Mutations in a minibinder against a DUF3127 domain-containing protein

The target is a DUF3127 domain-containing protein from Hymenobacteraceae.

Target sequence: MTLKHSVPSAPNQSIIQGQILKIEKGPEGIGNAWSVKVEVTQDVSGYANFANRYLGKEITILVHPEMKKAFHIQDKIKASIFFQGDERGGSFFLIGDKVEMI

Starting binder sequence: SAEERRERLLAEAREEIARLAKESTPEEASLFRAYAVQFARLVRAGSVDLDELERSFDRDRAIARFLGGSEEGLRKLEAVRDIIVRALEEMQ

Co-folded model of the target and the binder:
Amino acid sequence: MTLKHSVPSAPNQSIIQGQILKIEKGPEGIGNAWSVKVEVTQDVSGYANFANRYLGKEITILVHPEMKKAFHIQDKIKASIFFQGDERGGSFFLIGDKVEMI
Amino acid sequence: SAEERRERLLAEAREEIARLAKESTPEEASLFRAYAVQFARLVRAGSVDLDELERSFDRDRAIARFLGGSEEGLRKLEAVRDIIVRALEEMQ
Repeated sequence: MTLKHSVPSAPNQSIIQGQILKIEKGPEGIGNAWSVKVEVTQDVSGYANFANRYLGKEITILVHPEMKKAFHIQDKIKASIFFQGDERGGSFFLIGDKVEMI
Repeated sequence: SAEERRERLLAEAREEIARLAKESTPEEASLFRAYAVQFARLVRAGSVDLDELERSFDRDRAIARFLGGSEEGLRKLEAVRDIIVRALEEMQ
């Protein structure tokens, strides 16, 4: 048996900078799904930086429905995110409201 | 039907977790909502593995304690686990 399931990864957190390319409704009332081109990543001490392998690529970030700040396509952002999932799939999630325009 | 009951139970679990998240720090809320998303995905795929889910909770408890998490936040994480387990039991 493999031991890579719902938390297949070490503890992880990344700080990214990138541009919002698309905003869609997220799964099942979870809020919005942002497609973001990752232009910069930054390690967070004590956490694996899973966003680093997506430098120059597009990722999807799930953003909670009670986000009070308004963001739009083409906005450049700096955000703190983490990945949760297993070998069959998963998603990046915004940590709280830790996002700002840059 | 069984599928309708399954989807109803998933929605109920999601709503209960969302209520907990509203009373939590933004960081805790993000984690709890992630559990709701992952639980629904695994149920629909027929792939729920309780042992792996428990290991995920164990790791998140440890991370919360390392980052100075409150006893109240840890109790809420346990409540998220209980919501998921109860929903699974009701689906059987």

All structures and changes in binding described here are predicted by computation, not measured.

Design 1. The starting binder is the incumbent, and it has no reliable pose from which to read contacts. What does I63W, in its third helix, do to the ranking? Result: It ranks worse and is dropped. The pose remains uncertain, so contacts cannot explain the loss.

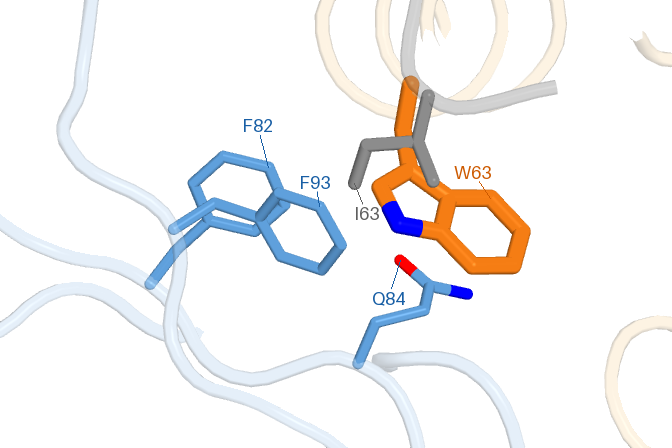
I63W near target F82, Q84 and F93, with the old binder laid onto the new pose; in close-ups the old side chain is gray, the new one orange and target residues blue. Throughout, dashed lines are the polar contacts of just the one model drawn; a bond that most other predictions lack is treated as absent in the text.

Design 2. Binder R41, in the second helix, likewise has no known partners yet. How does R41I compare with the start? Result: The start stays, since this design ranks worse. Isoleucine removes a positive charge, but with neither pose settled, no particular contact can be blamed.

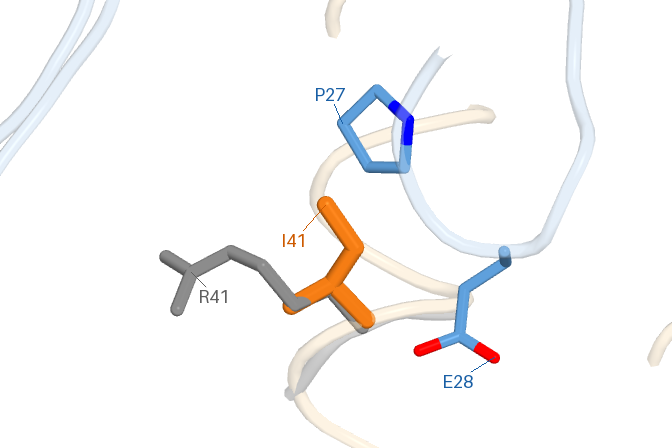
R41I near target P27 and E28, with the old binder laid onto the new pose.

Design 3. Q38N shortens an amide side chain in the second helix by one carbon, at another position whose contacts are unknown. What follows? Result: The design ranks better and becomes the incumbent. It has a credible pose, with N38 resting against target Q84 in a strand and hydrogen bonding to both its backbone and its side chain. The shorter amide probably suits close approach to that strand.

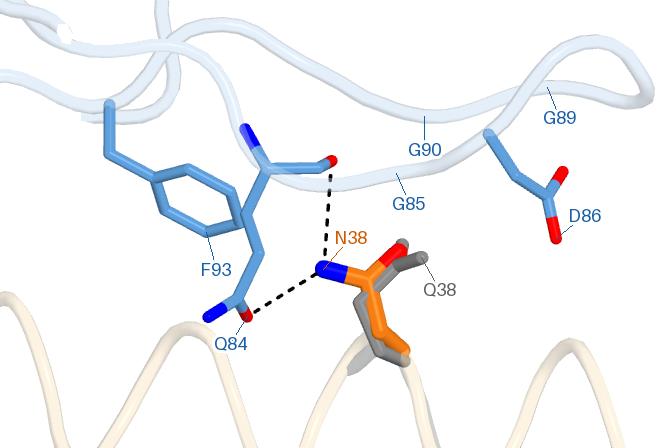
Q38N with target Q84, G85, D86 and F93.

Design 4. Binder A64, in the third helix, has no lasting contact with the target. How does the Q38N incumbent respond to A64Y? Result: It ranks far worse with tyrosine, and the pose becomes uncertain. Alanine had no interaction to lose, so the contacts leave this unexplained.

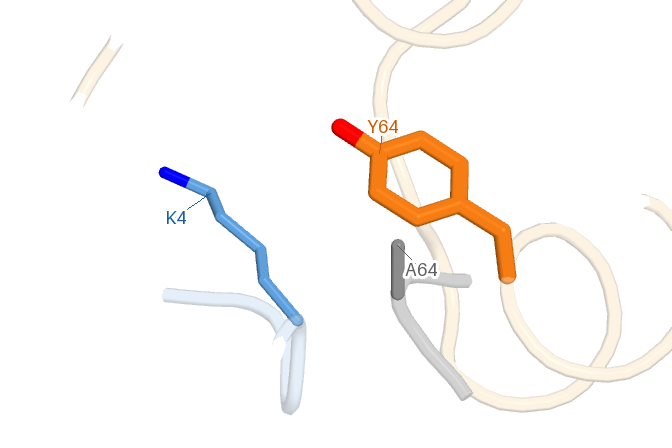
A64Y with target K4.

Design 5. Binder S47 sits in a loop and hydrogen bonds to target R88. Where does S47E, which introduces a negative charge, place the design? Result: Below the incumbent: it ranks worse and has no dependable pose. Glutamate could pair with arginine in principle, but the short serine may fit this loop's present geometry better.

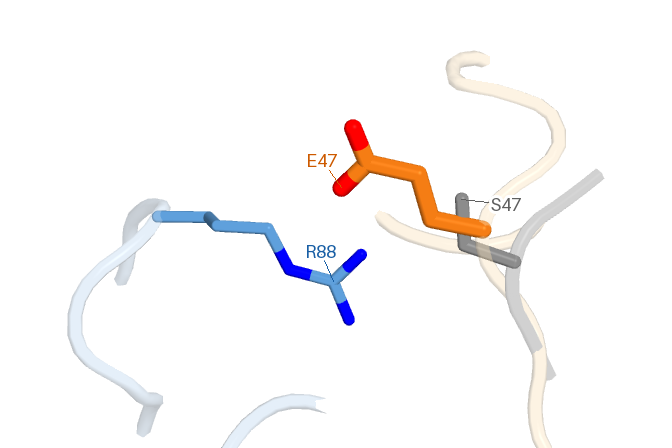
S47E with target R88.

Design 6. In the second helix, binder S30 lies against target I95 and hydrogen bonds to the backbone of L94 and G96. What is the effect of S30R? Result: The design ranks far worse, with no clear placement on the target. Serine's small hydroxyl can bond to backbone at close range, where a long, charged arginine probably has no room.

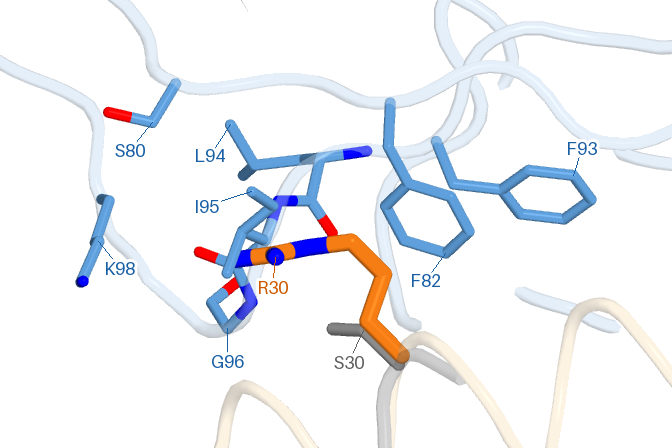
S30R near target L94, I95 and G96, with the variant laid onto the earlier design's pose.

Design 7. Binder N38 touches target Q84 and hydrogen bonds to its backbone and side chain. How does N38R fare? Result: Arginine ranks worse and leaves the pose unresolved. Asparagine has now outdone two longer polar residues, which suggests that reach matters here as well as the ability to hydrogen bond.

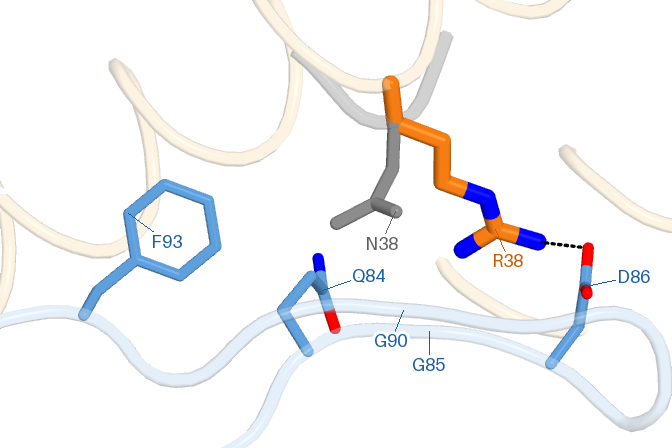
N38R with target Q84, G85, D86 and F93.

Design 8. S47V puts a branched, nonpolar side chain in place of the binder's loop serine, which bonds to target R88. How does it rank? Result: Far worse, and without a trustworthy pose. Valine lacks the hydroxyl and may also constrain the loop. Together with S47E, this suggests that the current incumbent prefers a small polar residue here.

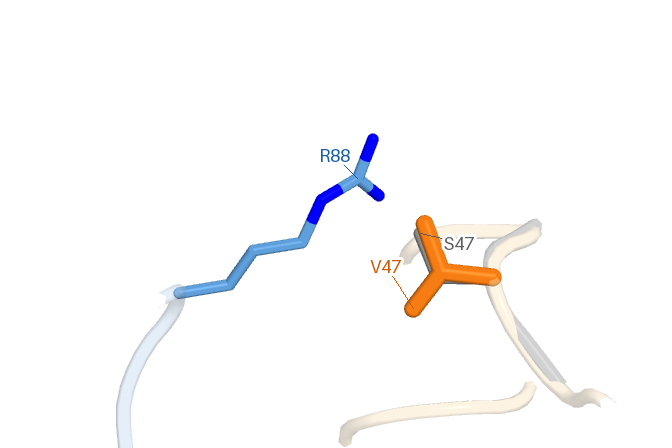
S47V near target R88, with the variant laid onto the earlier design's pose.

Design 9. In the incumbent, binder R41 forms a salt bridge with target D86, lies against G89 and hydrogen bonds to that glycine's backbone. What happens with R41A? Result: The design ranks far worse and no longer has a defined pose. A methyl group offers no charge, hydrogen bond donor or reach, so the loss of these interactions is the likely cause.

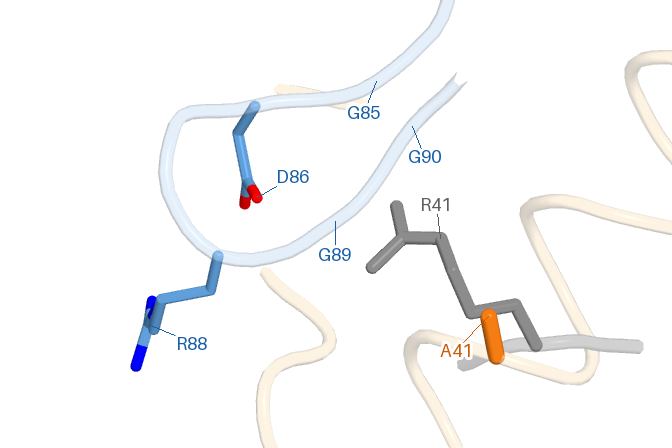
R41A with target D86, R88 and G89.

Design 10. R41S places a small polar residue at the same binder position, where arginine engages target D86 and G89. How does it compare with the incumbent? Result: Serine also ranks far worse, with an uncertain pose. Its hydroxyl apparently cannot stand in for a long cationic side chain, consistent with the losses for alanine and isoleucine.

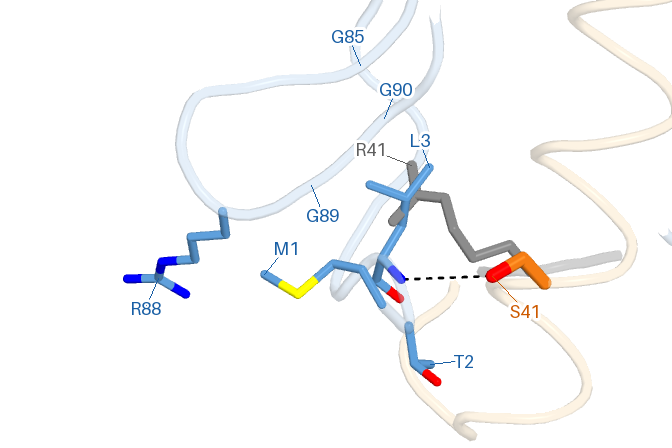
R41S with target G85, R88, G89 and G90.

Design 11. One helical turn along, binder R44 makes a salt bridge with E28 in a target loop. What does R44I do? Result: It ranks worse, and the binder's placement becomes unclear. Isoleucine cannot pair with a carboxylate, so this salt bridge probably helps position the second helix.

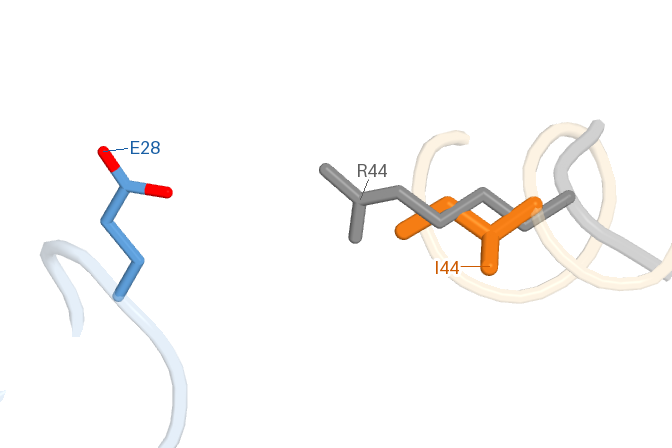
R44I with target E28.

Design 12. S30I trades the binder serine that touches target I95, and bonds to the backbone of L94 and G96, for a hydrophobic residue. Which ranks better? Result: Serine does; the isoleucine design ranks far worse and lacks a reliable pose. Like arginine, isoleucine adds bulk and removes the hydroxyl, and either change could disturb such a close fit.

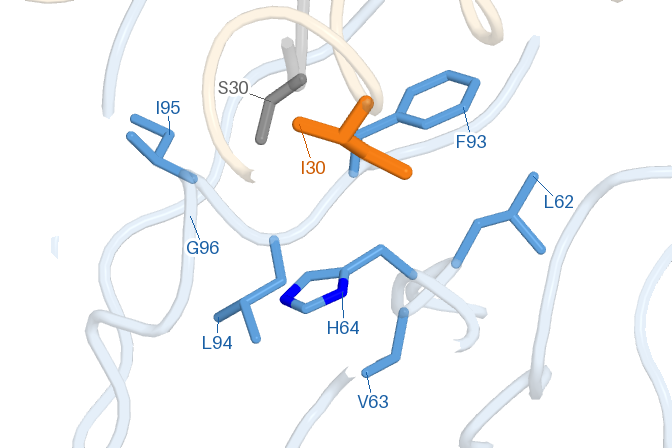
S30I with target H64, L94, I95 and G96.

Design 13. Binder A34, in the second helix, nestles against target F82, Q84 and F93. What comes of adding an aromatic ring with A34Y? Result: The mutation ranks far worse, and no clear pose emerges. Aromatic neighbours can welcome a ring, but alanine seems already to fill the space between the helix and these strands.

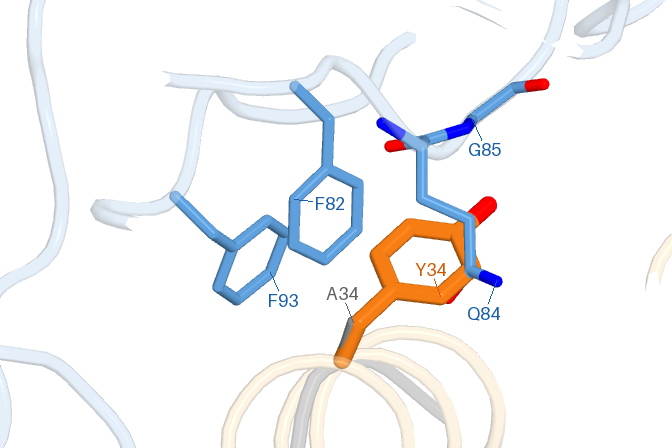
A34Y near target F82, Q84 and F93, with the variant laid onto the earlier design's pose.

Design 14. Binder R14, in the first helix, both touches target E28 and forms a salt bridge with it. How does R14I rank? Result: It ranks far better, making Q38N/R14I the incumbent. I14 still lies against E28, without the salt bridge. Elsewhere, binder R59 gains a hydrogen bond to target Q84, while binder Y35 loses a backbone hydrogen bond to it. A compact nonpolar residue may seat the target loop better, with R44 available to pair with E28, but the contacts do not fully explain so large a gain.

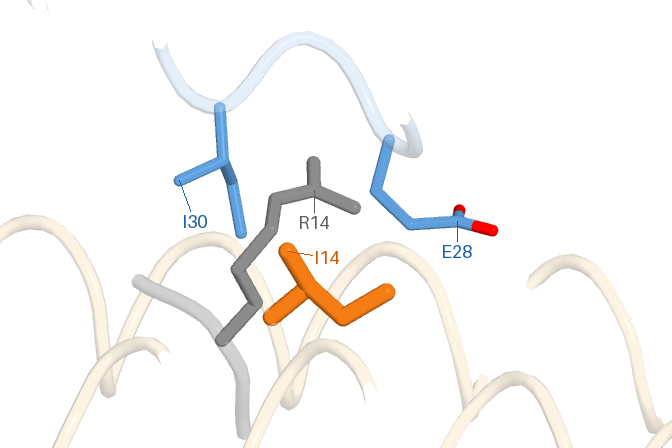
R14I with target E28 and I30.

Design 15. In the third helix, binder R59 touches target S9 and hydrogen bonds to Q84. What is the effect of R59K, which keeps the positive charge? Result: Lysine ranks worse and is not kept. It lies along target S9, A10 and P11 but makes no bond to Q84. Binder K22 gains contact and a salt bridge with target E66, while binder I14 and A40 lose touch with E28. The binder appears to shift, so the cost may be spread over several sites.

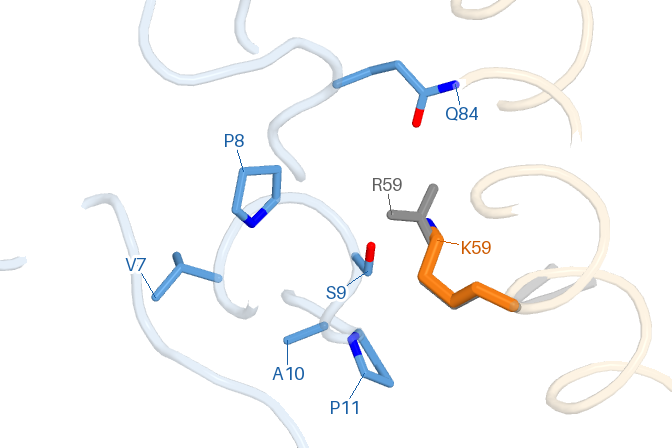
R59K with target S9, A10, P11 and Q84.

Design 16. Binder R33, in the second helix, rests against target I30 and H64. How does the incumbent fare with R33Y? Result: The design ranks better, and Q38N/R14I/R33Y takes over. Y33 keeps both contacts, adds target P65 and hydrogen bonds to E66. Its ring probably covers this loop surface more fully, while its hydroxyl suits the acidic edge. Binder P26 gains contact with target D97, and binder S30 with H64 and I95. The bond from binder R59 to target Q84 disappears, so it is evidently dispensable.

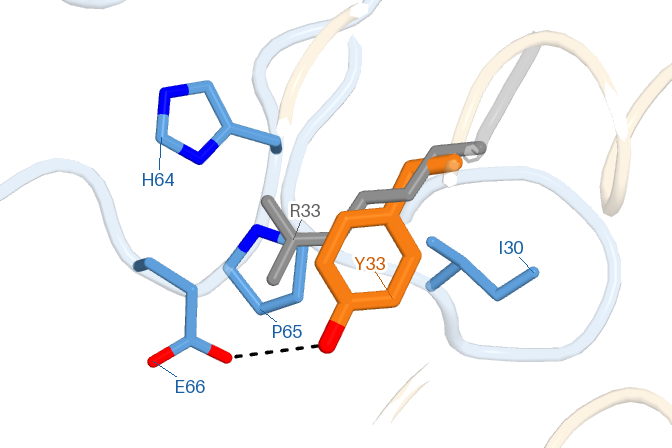
R33Y with target I30, H64, P65 and E66.

Design 17. In the present incumbent, binder S47 has no persistent partner on the target. What does S47E do in this setting? Result: It ranks about the same, so the incumbent stays. Glutamate finds no stable partner either. Its earlier penalty may have depended on serine's bond to target R88, which this incumbent lacks.

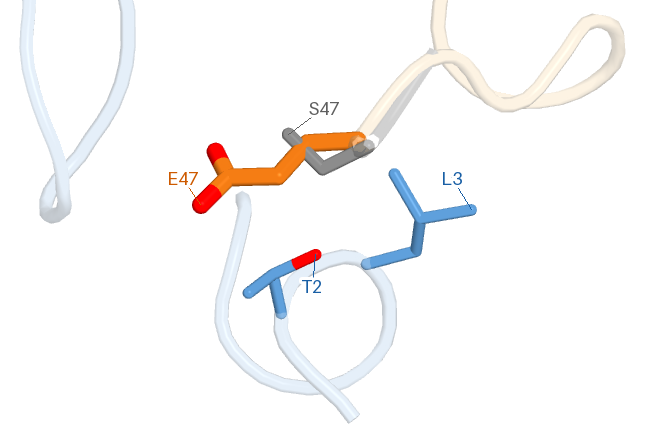
S47E with target T2 and L3.

Design 18. Binder A64 still makes no consistent contact with the target. How does A64Y rank when added to Q38N/R14I/R33Y? Result: The ranking is essentially unchanged, and the mutation is not adopted. Y64 also stays clear of the target. Binder A29 gains contact with target E66 and binder N38 gains a hydrogen bond to Q84, while binder L31 loses contact with target F82. The large penalty in design 4 may reflect a more easily unsettled incumbent.

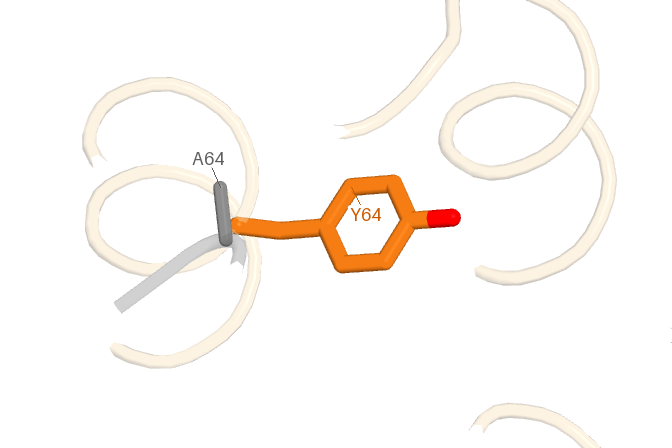
A64Y, with no target residue close enough to be drawn.

The best overall is design 16, Q38N/R14I/R33Y, which ranks far better than the start and has a confidently predicted interface.

Final binder sequence: SAEERRERLLAEAIEEIARLAKESTPEEASLFYAYAVNFARLVRAGSVDLDELERSFDRDRAIARFLGGSEEGLRKLEAVRDIIVRALEEMQ

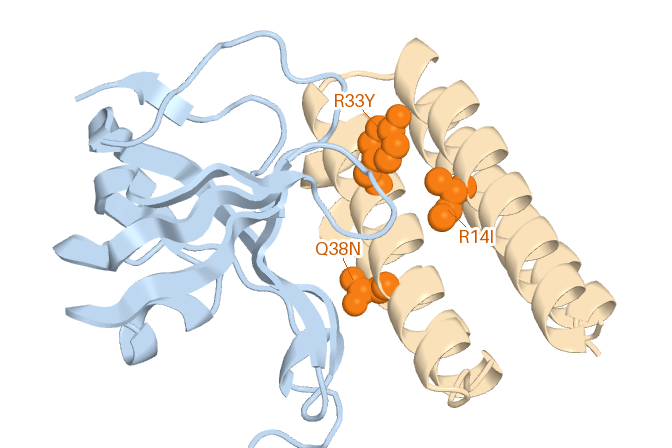
The whole final complex, with the target pale blue, the binder pale orange and the side chains that differ from the start as orange spheres.

Against this target, the predictions favor a binder whose second helix carries most of the interface, with small side chains where it comes closest. Binder position 30 suits serine, bonded to the backbone of target G96, and position 34 suits alanine, against target F82 and F93. Position 38 suits a short amide that bonds to the backbone of target Q84.

Around these, the predictions favor tyrosine at binder position 33, over target I30, H64, P65 and E66, and arginines at 41 and 44, paired with target D86 and E28. Position 14 does better with isoleucine, against target E28 and I30, than with a further arginine. At 59, which ends up beside target P11, arginine is preferred to lysine. Binder V37, touching target P27, I30 and F93, and F66, touching I95, add nonpolar contact but are untested.

The changes to avoid, by these predictions, are bulk at binder positions 30 and 34, longer side chains at 38, and loss of the arginine at 41 or 44. Glutamate at 47 and tyrosine at 64 are harmful in an earlier design and neutral in the best one, so a mutation's predicted effect holds only for the design in which it is made.